# Shaping a minibinder against a flavodoxin

Our target is a flavodoxin from Phoenicibacter congonensis, possibly one domain of the full protein. The site is mostly loops, with a short stretch of helix, and we approach it with a 64-residue minibinder.

Target sequence: MRKLTSILTVALMAISMTVCAQTAKGGKVLVAYFSASGNTKVAAEKIQKAAGADIYEIRPAKPYTKEDLDYRNRQSRSVAEMGNPAFREKLGGKPVDIKKYDVIYMGFPIWANKAPSIIYSFLESQDFKGKTIIPFATSGSSPIDNSVNQLKTAYPSLTFRAGKRMNNATDEDIKAFVGK

Starting binder: GEEELVKLIKDLYEKYKAIVKKMPGGEAKIKRVDDYDQMMYVARTEAEILAVAKAMDKEFGINQ

Modelled complex:
């Protein structure tokens, strides 16, 4: 009798939590981005405005210098990072609490056909399970597909949507991307 | 050594830029070669550099 009543009570609370989550469809949206040269920042700001989102810059503890980003120097910081899949760039700045967001647009420049190591650091900094992660990227010409596939392989418990390369995105591109 | 790898990368970069510049859409293809160049500098061995060059051959239809 009491065990059956307790099971029914737990089921009712679970149903209520599910209904509450379903009716809270206007949950907050975050645009989180890393930008080295500013191109990804431009895309992030457009998405933020169209989605009515909060915005957060993913920052390294040590900012990249021009010399750090010189990929034609094989001793540079960026080449060392890109060549080591296990490397995790140290996060800096004020952390963001992602608990209140249902949807996270996650922006980055594509480096050597992958997301930069700081994106992996960001995903490992908190529990992203249950969040919808929507990647976007900027690049000279590299498509986003391999970057997203590598993220899916690294984090099979996370939910990634198809991403989009957003260099020079029009207002119509942005509206379609955010579902407006 | 390291100098030999860098020479190989530079030689391949100039080779592929020269080839794709003459193709339809050459300006866009040069930007694509720039992305492959970054991948070559990240590669750790001659074999990995040559694998990037082989991927360029396939993408641009060179030696196919």

On the target, the loops supply Y71 through Q75, I110 through N113, and S141 through P143, while the helix supplies V79, M82 and G83. The binder meets them with its first two helices and the loop that follows.

Every structure and every verdict on binding here comes from computation, with no experimental measurement behind it. Each candidate is made from the best design so far, which we call the reference, and compared with it. All mutations are in the binder.

## V to Y at position 6 and R to H at position 44

This candidate is predicted to bind better, and it becomes the reference. In helix 1, valine only grazes target R74, whereas the longer tyrosine lies against it and hydrogen-bonds to its backbone. Binder E2 stops packing there but keeps its salt bridge. In the loop, histidine preserves arginine's hydrogen bond to the backbone of target G83 and adds packing. Either mutation could account for the gain.

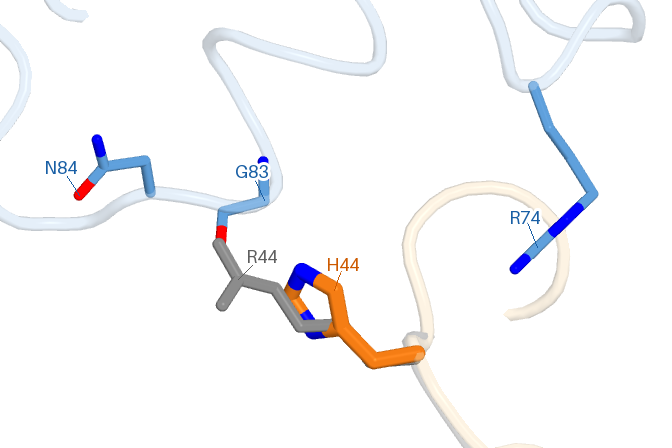
R to H at position 44 beside target R74, G83 and N84, with the old side chain gray, the new one orange and target residues blue. Here and below, any dashes link polar atoms that lie close in one sampled model; the text goes by what most predictions agree on, which may be fewer bonds.

## E to D at position 2 and Y to D at position 6

The pair is predicted to bind about as well as the reference, which stays. The shorter D2 packs against target R74 but loses the salt bridge, and D6 forms one in place of tyrosine's contacts. Binder Y41 stops packing on R74, while binder D34 picks up target Y71 and R72. The gains and losses may simply cancel.

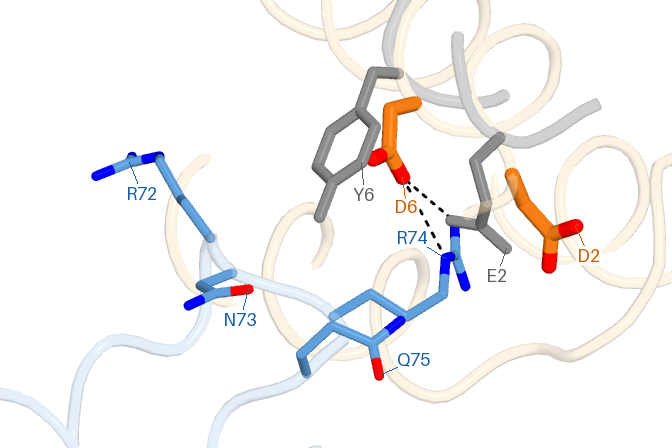
E to D at position 2 and Y to D at position 6, with target R72 through Q75.

## D to L at position 37

Predicted binding is far worse, so we drop this mutation. From helix 2, aspartate hydrogen-bonds to target Y71 and forms a salt bridge with target R72. Leucine can do neither, and the candidate has no reliable placement on the target. Losing that polar anchor is the likely cause.

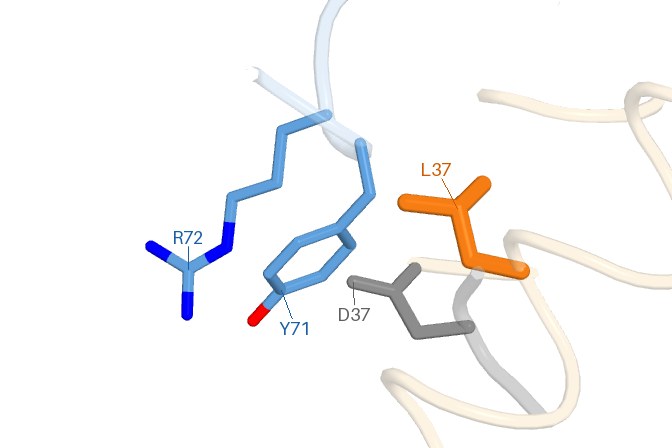
D to L at position 37, near target Y71 and R72.

## I to Y at position 9

The candidate is predicted to bind far worse and is set aside. This helix 1 isoleucine only brushes target R74, yet with tyrosine no dependable binding arrangement emerges. The contacts don't explain this, though the larger ring might disturb the binder's own packing.

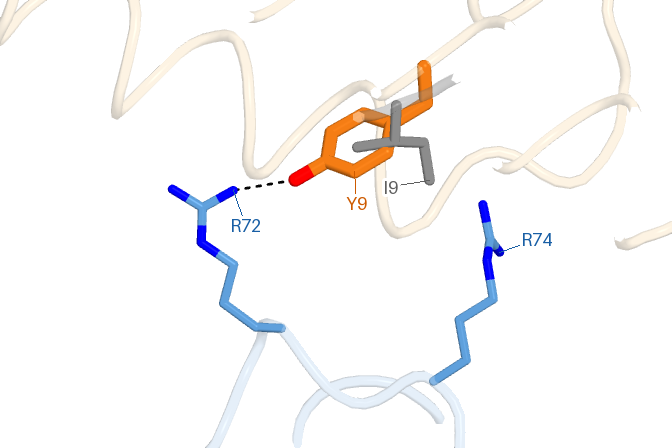
I to Y at position 9, with target R72 and R74.

## D to N at position 37 and A to K at position 43

Together these are predicted to bind far worse, and neither is kept. Asparagine lacks the charge that pairs D37 with target R72. In the loop, A43 hydrogen-bonds through its backbone to target R74, so lysine brings positive charge near an arginine. The candidate's placement is uncertain, and either mutation could be responsible.

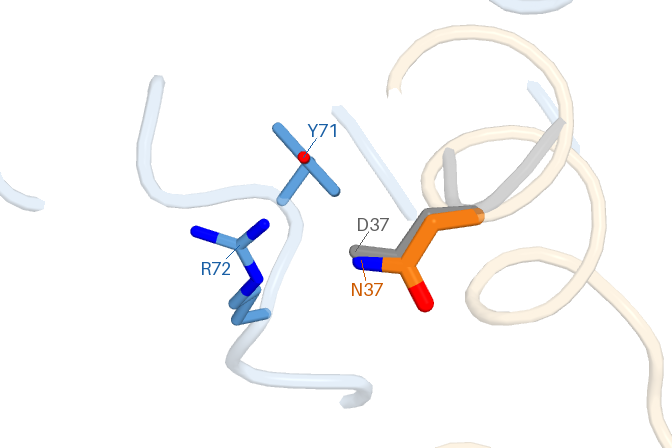
D to N at position 37 near target Y71 and R72, with the candidate overlaid on the reference pose.

## V to H at position 42

Histidine here is predicted to bind far worse, so valine stays. This helix 2 valine nestles against target M82 and A112. Histidine touches both, and target V79 too, so lost contact is not the explanation. A bulkier, polar ring probably suits this hydrophobic patch poorly.

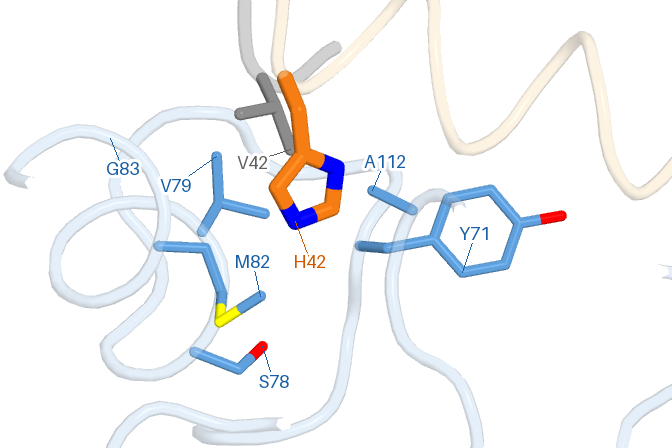
V to H at position 42, among target Y71, V79, M82 and A112.

## E to L at position 2

We get a candidate predicted to bind far worse, and the reference stands. Leucine cannot form the salt bridge that glutamate makes from the start of helix 1 to target R74, and no convincing pose is found. That arginine seems to want an acidic partner nearby.

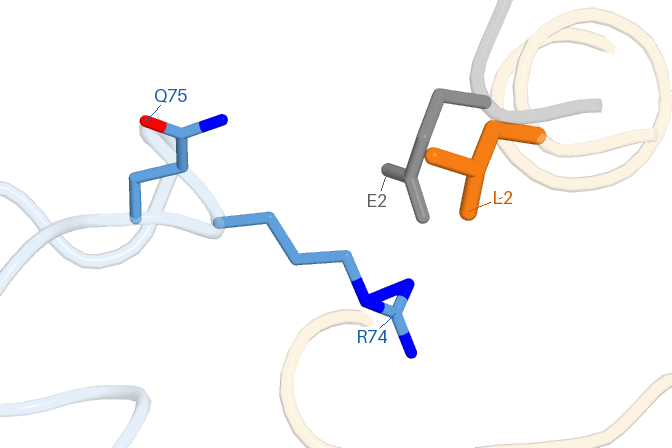
E to L at position 2, beside target R74 and Q75.

## D to S at position 35 and Y to S at position 41

This combination is predicted to bind worse and is not carried forward. In the reference, these helix 2 residues hold separate patches: D35 hydrogen-bonds to target S141 and S142, while Y41 packs against target Y71, R72 and R74.

With both shortened, the binder sits differently. S35 just skims target Y71 and V79, and S41 packs on target S139 and makes a backbone hydrogen bond to target N39. We cannot say which mutation drives the move.

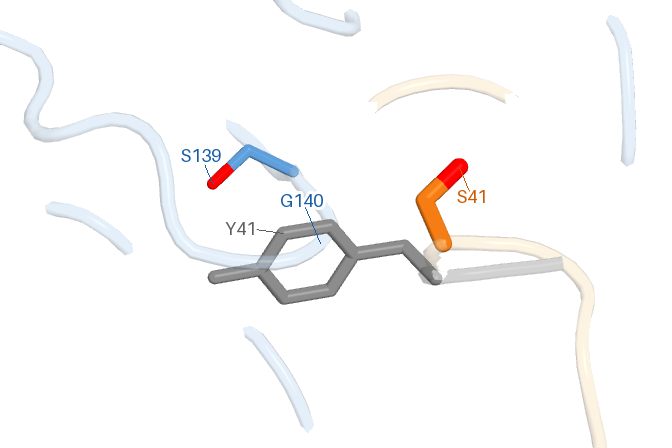
Y to S at position 41 near target S139 and G140, with the old binder overlaid on the new pose.

## L to E at position 5 and Y to E at position 6

The candidate is predicted to bind worse, and we discard it. In helix 1, L5 hardly reaches target R74, while E5 forms a salt bridge with it. But binder E2 loses its own, and E6 keeps tyrosine's packing without the hydrogen bond to the R74 backbone. The extra acids appear to relocate a salt bridge without adding anything.

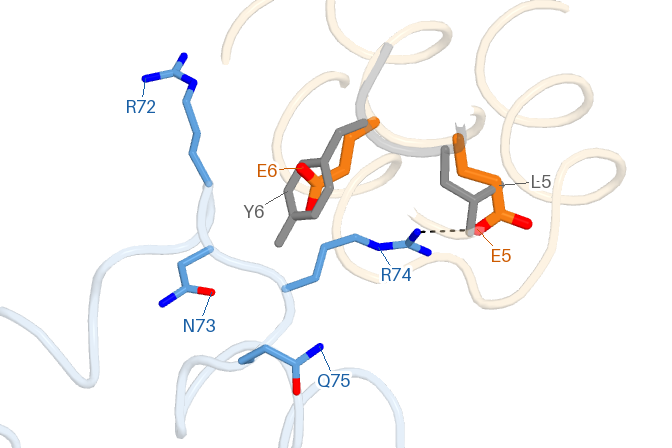
L to E at position 5 and Y to E at position 6, with target R72 through Q75.

## D to Q at position 37

Glutamine is predicted to bind worse, so aspartate remains. The neutral amide hydrogen-bonds to target R72, but the salt bridge and the bond to target Y71 are gone. Every replacement we have seen here removes the charge, which suggests that polarity alone is not enough.

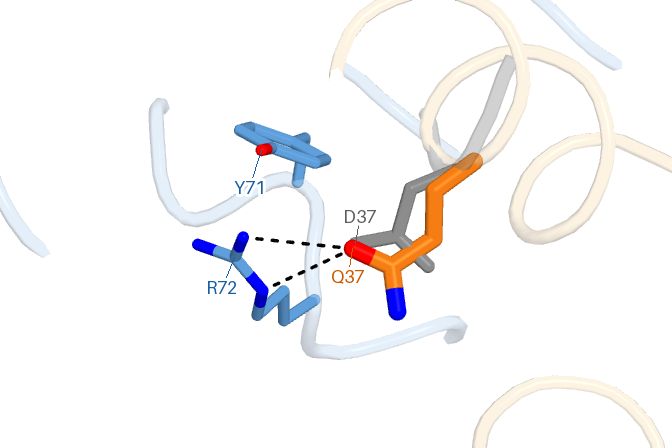
D to Q at position 37, facing target Y71 and R72.

## Y to M at position 41 and A to D at position 43

Binding is predicted to be far worse, and both mutations are dropped. Methionine removes the ring that rests on target Y71, R72 and R74. Aspartate adds bulk and charge where the binder's loop backbone meets target R74. With no trustworthy pose, we cannot divide the blame.

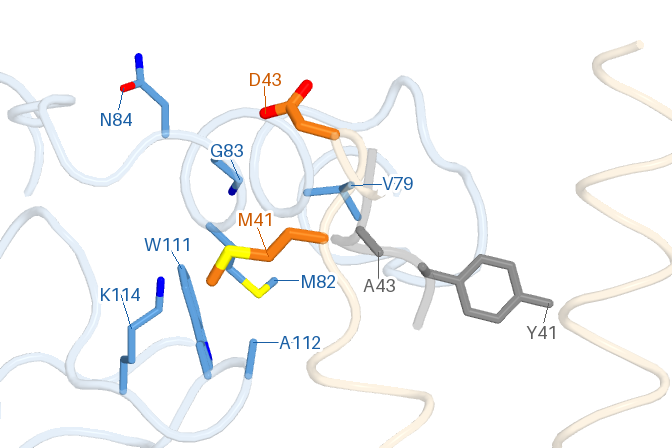
Y to M at position 41 and A to D at position 43, overlaid on the reference pose, with target V79, M82, W111 and A112.

## D to T at position 35

Predicted binding is essentially unchanged, and we keep the reference. Aspartate engages the side chains and backbones of target S141 and S142, whereas threonine retains a hydrogen bond only to S141. Binder R32 also switches from S142 to S141. Apparently this serine loop can do without a negative partner.

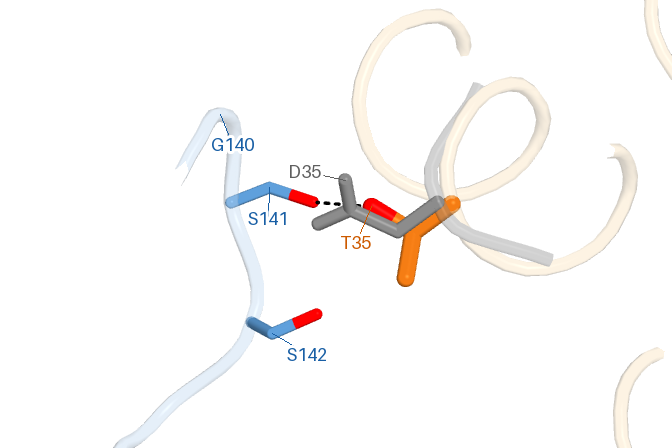
D to T at position 35, against target G140, S141 and S142.

## K to G at position 31 and Q to M at position 38

These helix 2 mutations are predicted to bind worse, so neither survives. Glycine keeps lysine's backbone hydrogen bond to target S141. Methionine packs on target Y71, W111 and A112 as glutamine does, but loses the hydrogen bond to the A112 backbone. That loss may matter, as may glycine's tendency to loosen a helix.

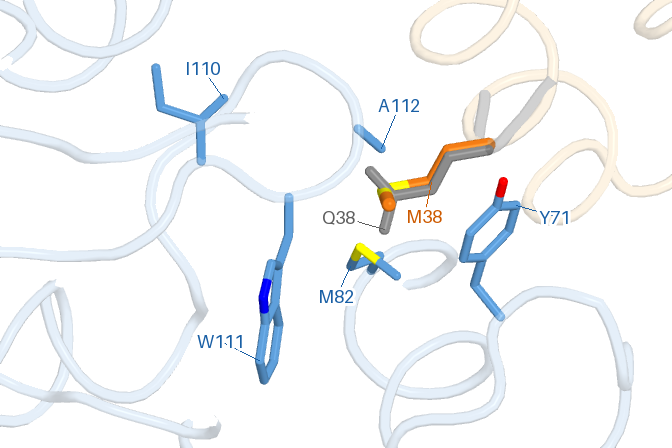
Q to M at position 38, among target Y71, I110, W111 and A112.

## D to K at position 35

With lysine, the candidate is predicted to bind worse and is left behind. Aspartate's hydrogen bonds give way to glancing contact with target S139 through S142, and binder R32 shifts from S142 to the S141 backbone. Given the threonine result, a short side chain that actually bonds to the loop seems to be what counts.

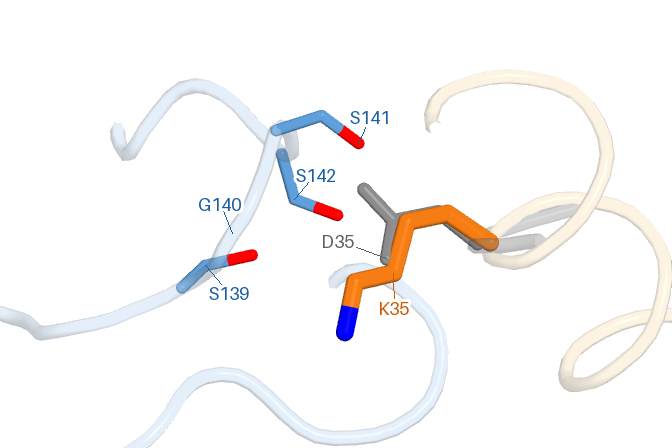
D to K at position 35, along target S139 through S142.

## E to I at position 2

Isoleucine is predicted to bind far worse, and glutamate stays. The salt bridge to target R74 disappears, and I2 makes no lasting contact with the target. This echoes leucine and fits the aspartate candidate, which keeps an acid paired with R74 from position 6.

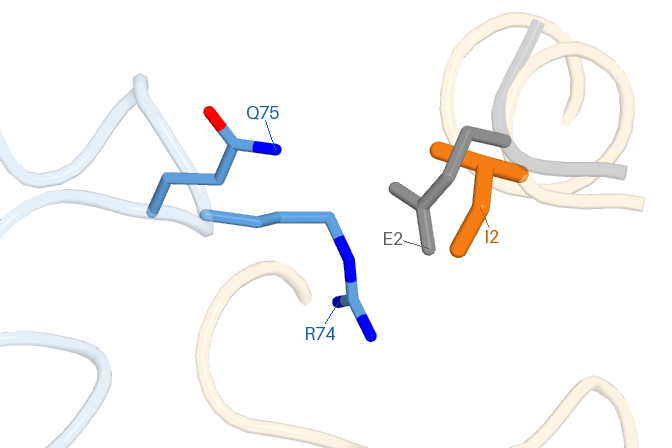
E to I at position 2, near target R74 and Q75.

## M to Q at position 39

This mutation is predicted to bind better, giving us a new reference. From helix 2, glutamine packs against target A112 and N113 just as methionine does, while binder R32 moves its hydrogen bond from target S142 to S141. An amide may suit the polar surroundings of N113, but the contacts don't clearly explain the gain.

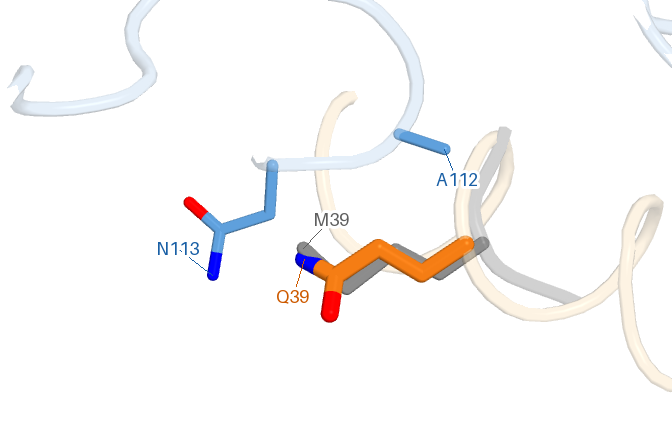
M to Q at position 39, beside target A112 and N113.

## The resulting design

The best design overall carries V to Y at position 6, M to Q at position 39 and R to H at position 44. It is predicted to bind far better than the start, and its interface is modelled with confidence.

Final binder: GEEELYKLIKDLYEKYKAIVKKMPGGEAKIKRVDDYDQQMYVAHTEAEILAVAKAMDKEFGINQ

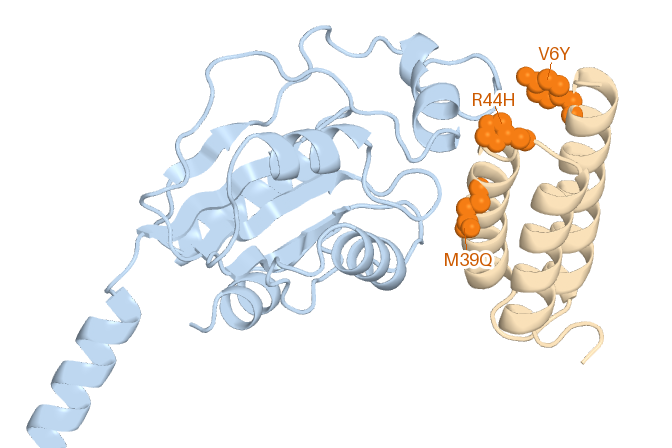
The whole final complex, with the target pale blue, the binder pale orange and side chains that differ from the start as orange spheres.

## What this target wants

The predictions favor acidic partners for the target's arginines: binder E2 for R74 and binder D37 for R72. They favor aromatic packing on that same loop from binder Y6 and Y41, although neither position is tested alone.

Around target A112, the preferred set is a small hydrophobic side chain at binder position 42 and glutamines at 38 and 39. Position 35 does best with aspartate or threonine bonding to the target's serine loop. H44 fits against target G83, sharing its credit with Y6.

The predictions argue against hydrophobic residues at binder position 2, neutral ones at 37, tyrosine at 9, histidine at 42 and lysine at 35. Charge at 43 and extra acids at 5 and 6 also look unpromising, though we see them only in paired mutations.